Client: The target is a bacterial metallo-hydrolase with the MBL fold. Where does the nanobody sit on it?

Target: MNPHEIVKDVFIVGGPDITDGRDGCIYLIKLEELMLIDTGAGWSVDKIIGNIQKLGLDPKDLKKIILTHCHIDHIGGVPEMRKRFGVKIYIHKLDAPPLEAGDQVLTAASWYQTTFPPTVIDMKFNLPEEVVTIGEQKIICLHTPGHTPGSICIYLDKDGKRILFGQDLHGPLLEEFGSNLEDYGRSTKKLLNLDADILCEGHFGIYKTKKDVRNYILSYRRQYGVE

Starting nanobody: QVQLVESGGGLVQAGGSLRLSCAASGFTNDPYIAGWYRQAPGKQRELVAAITSRGDTEYGDSVKGRFTISRGNAKNTVYLQMNSLSVEDTAVYYCARGPHGYVQLSNEKIYEYWGQGTQVTVSS

Consultant: CDR1 lies against target Phe204, Tyr220 and Gln223, CDR2 reaches Asp17, and CDR3 spreads across Arg22, Trp111, Pro172 and Tyr224. Numbering is sequential along each chain. All structures and binding outcomes here are predictions from modeled complexes, not measurements.

Client: What does the first trial, D30S/I110L, do?

Consultant: Computed binding stays about level, so the starting design remains the baseline. In CDR1, Ser30 keeps the aspartate's contact with target Phe204 and its hydrogen bond to Tyr220, suggesting the charge is dispensable. In CDR3, Leu110 rests on target Trp111 as isoleucine does.

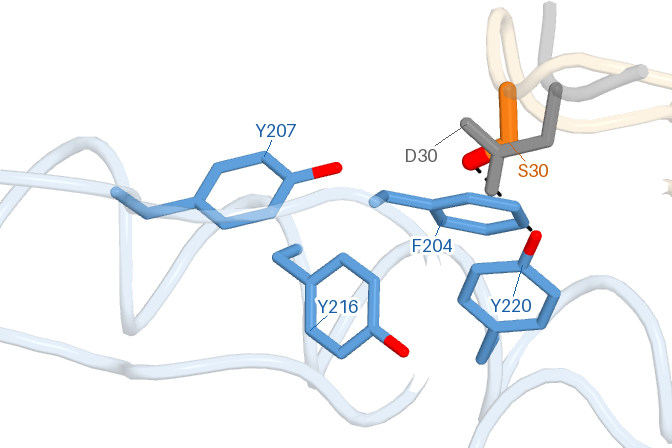
D30S is shown near target Phe204 and Tyr220, with the old side chain gray, the new one orange and target residues blue. Dashes in these pictures mark polar contacts in a single prediction; the text follows the consensus of the predictions, so the two can differ.

Client: And I110P/E112M, both in CDR3?

Consultant: That is predicted to bind worse. Pro110 still meets target Trp111, and Met112 still touches target Pro172 and Tyr224. Methionine, however, loses the glutamate's hydrogen bonds to Tyr224 and the Leu173 backbone. That may be the cost, though proline could also strain the loop.

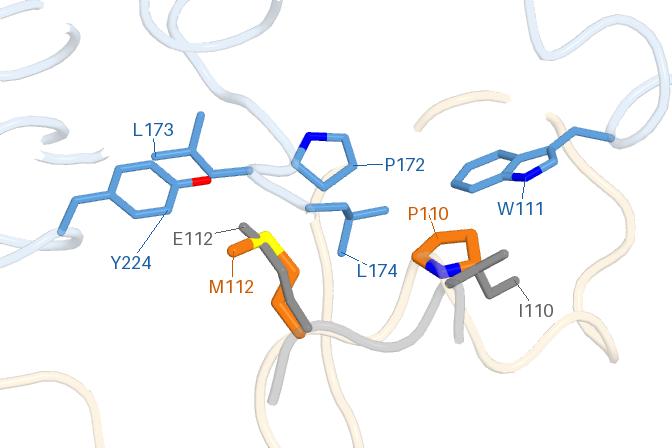
I110P/E112M is shown with target Trp111, Leu173 and Tyr224.

Client: What about P31N/Q104N?

Consultant: Computed binding goes down sharply, with no reliable placement of the nanobody. In the baseline, CDR1's Pro31 leans on target Phe204, and CDR3's Gln104 forms a backbone-to-backbone hydrogen bond with target Trp111. Losing proline's rigid, nonpolar ring could matter, but the edits aren't separated.

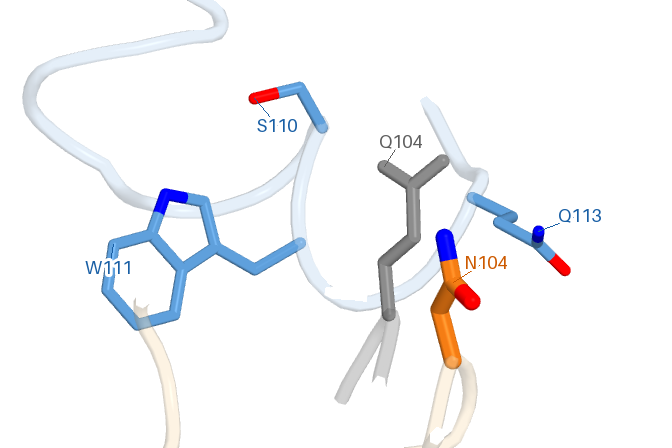
Q104N appears beside target Trp111 and Gln113.

Client: How does P99F/E112Q fare in CDR3?

Consultant: Predicted binding is essentially unchanged, and neither edit is kept. Phe99 takes over proline's contact with target Pro172. Gln112 lets go of target Tyr224 but keeps the hydrogen bond to Leu173's backbone. Methionine loses both, so that backbone bond may be the more valuable one.

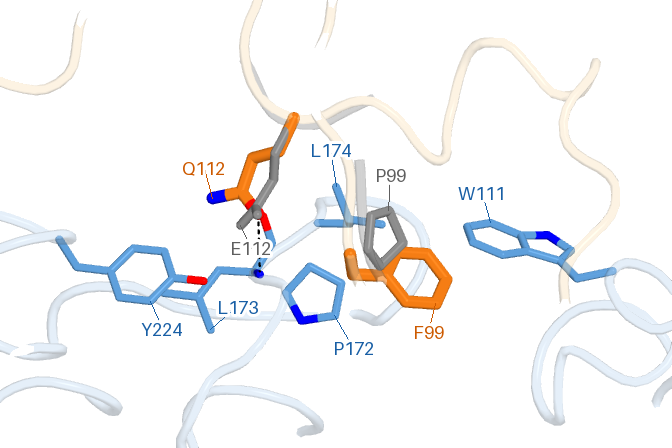
P99F/E112Q is shown with target Pro172, Leu173 and Tyr224.

Client: And Y102F/K109D in the same loop?

Consultant: It is expected to hurt badly, and the pose becomes uncertain. Binder Tyr102, which lies against target Arg22 and Tyr112, loses only its hydroxyl. Lys109 neighbors target Glu176, so an aspartate there could introduce repulsion.

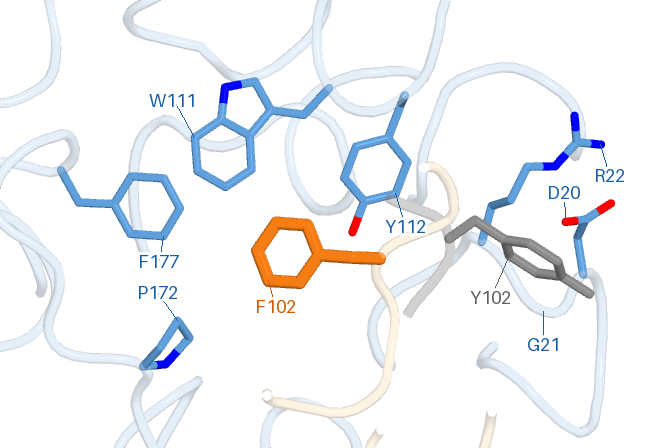
Y102F appears among target Arg22, Trp111 and Tyr112.

Client: What happens with D30G/R54S?

Consultant: Computed binding drops steeply, leaving no dependable pose. Serine cannot reproduce the salt bridge from CDR2's Arg54 to target Asp17, and Gly30 has no side chain to offer target Tyr220. Either loss could contribute.

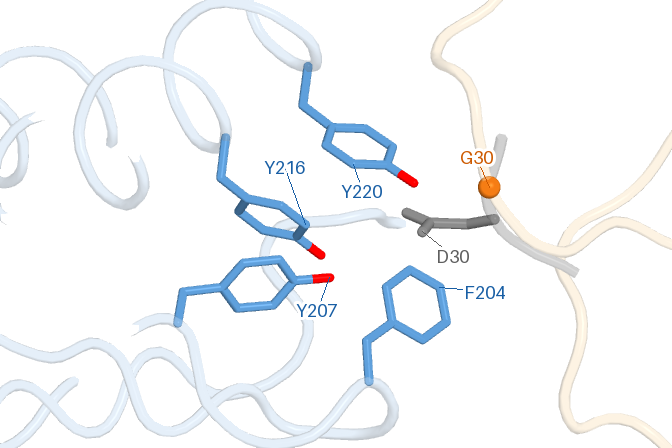
D30G is shown near target Phe204 and Tyr220.

Client: What of F27Y/Y113R, in CDR1 and CDR3?

Consultant: The variant is predicted to bind far worse and cannot be placed with confidence. Both original residues only graze target Gln223, with Tyr113 also brushing Tyr224. Such light contacts don't explain the drop.

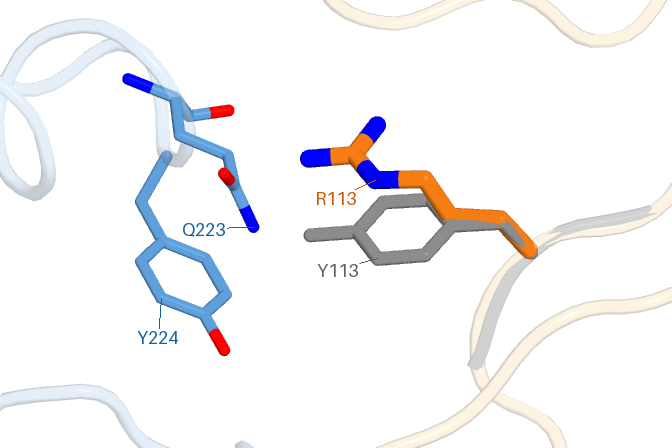
Y113R is laid onto the baseline pose beside target Gln223 and Tyr224.

Client: And G26T/Y102Q?

Consultant: Computed binding goes far down, without a settled pose. Glutamine removes the binder's aromatic ring from target Arg22 and Tyr112. CDR1's Gly26 hardly reaches target Gln223, but it may allow a backbone shape that branched threonine resists.

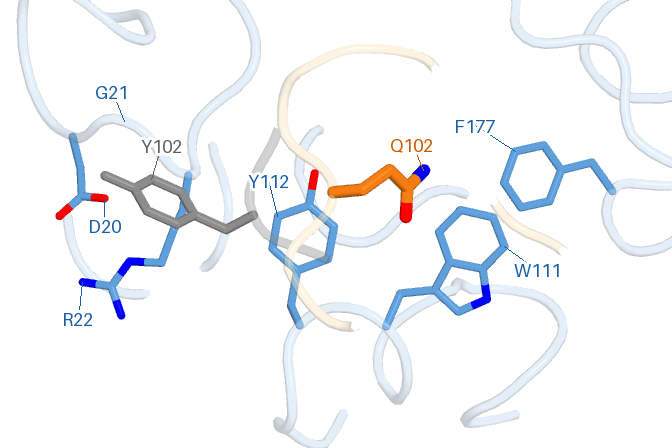
Y102Q is overlaid on the baseline pose near target Arg22 and Tyr112.

Client: How about R54Y/E112Y?

Consultant: This pair is expected to hurt greatly, and its contacts are unresolved. Tyrosine at binder position 54 cannot form the salt bridge to target Asp17. At binder position 112, its ring may be too bulky to preserve the hydrogen bond to target Leu173.

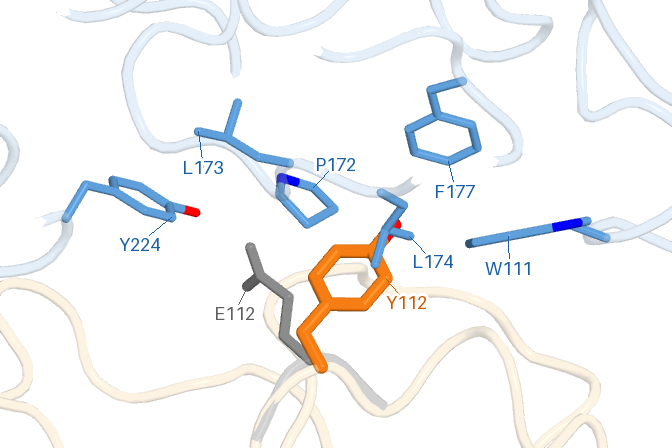
E112Y is laid onto the baseline pose by target Leu173 and Tyr224.

Client: What does F27N/D30S do to CDR1?

Consultant: It is predicted to bind much worse, with no trustworthy pose. Ser30 is tolerated in the first trial, which points toward Asn27. Since Phe27 only skims target Gln223, its ring may mainly support the binder's own loop.

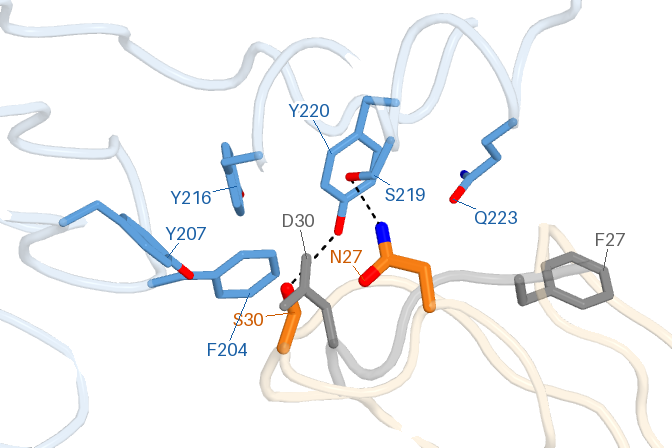
F27N/D30S is shown with target Phe204, Tyr220 and Gln223.

Client: And G26D/Y113M?

Consultant: Computed binding falls a long way, and the placement is unclear. Both binder positions sit at the rim near target Gln223. Their faint contacts don't account for this, though altered loop shape might.

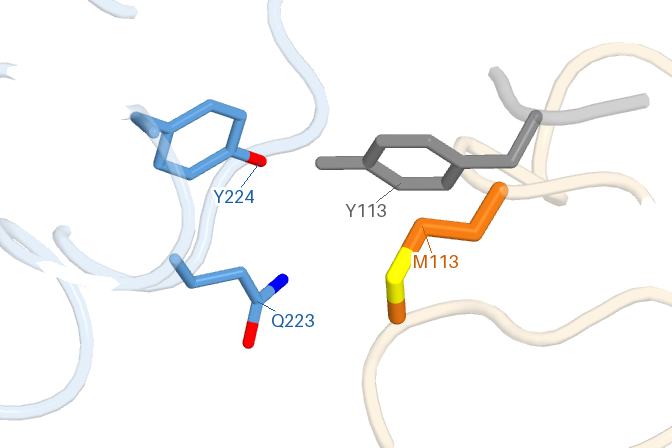
Y113M appears next to target Gln223 and Tyr224.

Client: What about H100Y/Y113E in CDR3?

Consultant: That is predicted to bind far worse, again without a clear pose. Binder His100 rests on target Phe204, where tyrosine might be crowded. All three replacements of binder Tyr113 accompany large losses, although each comes with another edit.

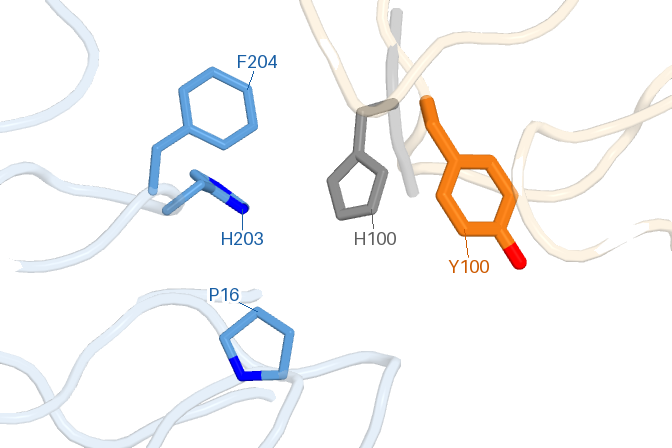
H100Y is overlaid on the baseline pose near target His203 and Phe204.

Client: How does D30Y/Q104F fare?

Consultant: Computed binding goes up, and both edits enter the baseline. Tyr30 keeps the aspartate's contacts with target Phe204 and Tyr220 and extends to Tyr207, Tyr216 and Ser219. Its hydrogen bond goes to the Tyr216 backbone instead of Tyr220. A ring with a polar tip plausibly suits this aromatic patch.

Phe104 trades the backbone bond with target Trp111 for packing against Arg22, Tyr112 and Gln113. Elsewhere, CDR3 gains contacts with target Gly21 and His203, while binder Thr28 loses its hydrogen bond to Tyr220. Neither edit can take sole credit.

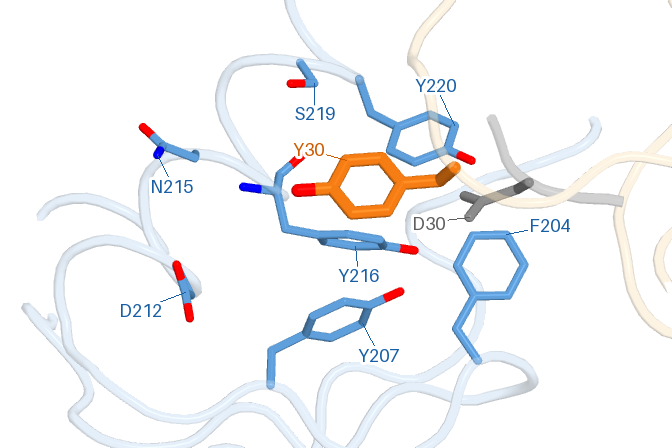
D30Y is shown among target Phe204, Tyr207, Tyr216 and Tyr220.

Client: And Y30D/P31I from there?

Consultant: It is expected to hurt, so Tyr30 and Pro31 stay. Ile31 still touches target Phe204, but the pose shifts and Asp30 finds no stable partner. New hydrogen bonds from binder Thr28 to target Ser219 and Gln223 apparently don't compensate. This fits a useful role for the tyrosine ring, though losing proline may also matter.

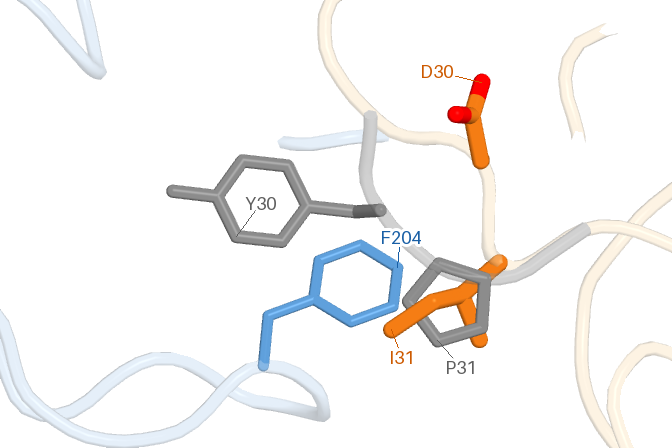
Y30D/P31I is shown by target Phe204, with the old binder laid onto the new pose.

Client: What happens with H100Q/G101E in CDR3?

Consultant: The design is predicted to bind far better and becomes the baseline. Gln100 gives up histidine's packing on target His203 and Phe204, retaining only a light touch on the latter. Where Gly101 merely brushes target Gly21 and His203, Glu101 packs against His203 and hydrogen-bonds to His170. Binder Pro99 also gains contact with His170.

Glu101 lies close to target Asp73 and Asp168, where like charges would normally repel. This fold commonly holds metal ions among histidines and aspartates, which could make a carboxylate welcome, but that is an inference. The two edits aren't tested apart.

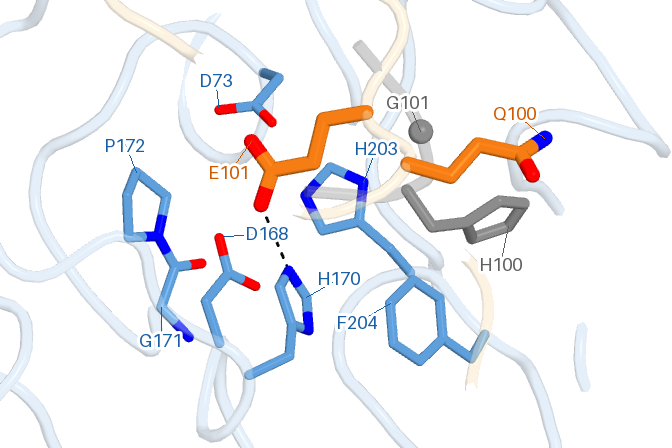
H100Q/G101E is shown with target Asp73, Asp168, His170 and His203.

Client: And Y102H/K109I?

Consultant: Computed binding goes down heavily, and no reliable pose emerges. In this baseline, Lys109 lies on target Trp111 and forms a salt bridge with Glu176, which isoleucine cannot do. The smaller His102 may also cover target Gly21 and Arg22 less well than tyrosine.

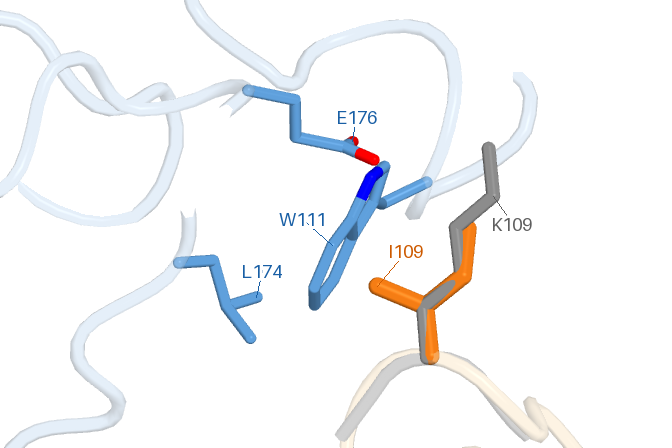
K109I is laid onto the baseline pose near target Trp111 and Glu176.

Client: What about R54G/N107F?

Consultant: It is predicted to bind worse, and the baseline stands. In CDR3, Phe107 turns asparagine's glancing contact with target Trp111 into packing. But Gly54 loses the salt bridge to target Asp17, and binder Tyr30 loses its Phe204 contact and Tyr216 hydrogen bond. Those losses seem to outweigh the added ring.

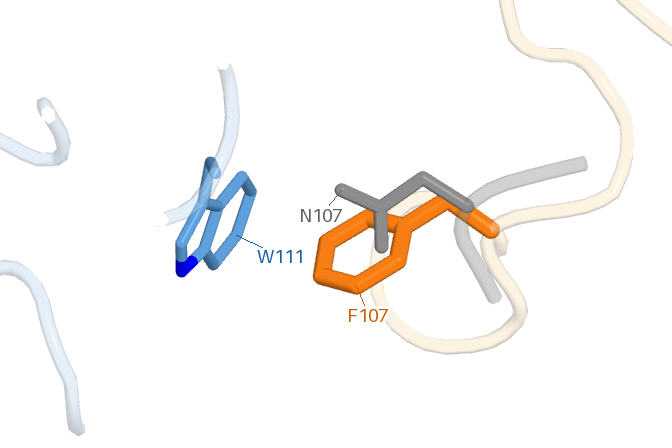
N107F appears beside target Trp111.

Client: Which design comes out best overall?

Consultant: The one carrying D30Y/H100Q/G101E/Q104F. It is predicted to bind far better than the start, with a confidently modeled interface.

Final nanobody: QVQLVESGGGLVQAGGSLRLSCAASGFTNYPYIAGWYRQAPGKQRELVAAITSRGDTEYGDSVKGRFTISRGNAKNTVYLQMNSLSVEDTAVYYCARGPQEYVFLSNEKIYEYWGQGTQVTVSS

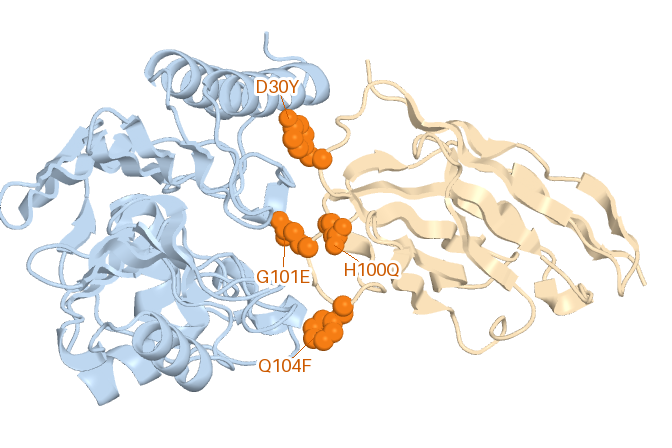
The final complex shows the target in pale blue and the binder in pale orange, with the changed side chains as orange spheres.

Client: So what does this target want from a binder?

Consultant: The predictions favor tyrosine at binder position 30, against target Phe204, Tyr207, Tyr216 and Tyr220, together with Phe104 on target Tyr112. They also favor Glu101 reaching target His170 and His203, accompanied by Gln100. Each gain belongs to a pair of edits.

Around these, they favor positive Arg54 and Lys109 facing target Asp17 and Glu176, Pro31 on target Phe204, and Tyr102 by target Arg22. Binder position 112 appears to need a hydrogen-bonding side chain, glutamate or glutamine, for the target's Leu173 backbone.

They argue against removing those charges or replacing binder Gly26, Phe27 and Tyr113, which make little contact but may hold the loops in shape.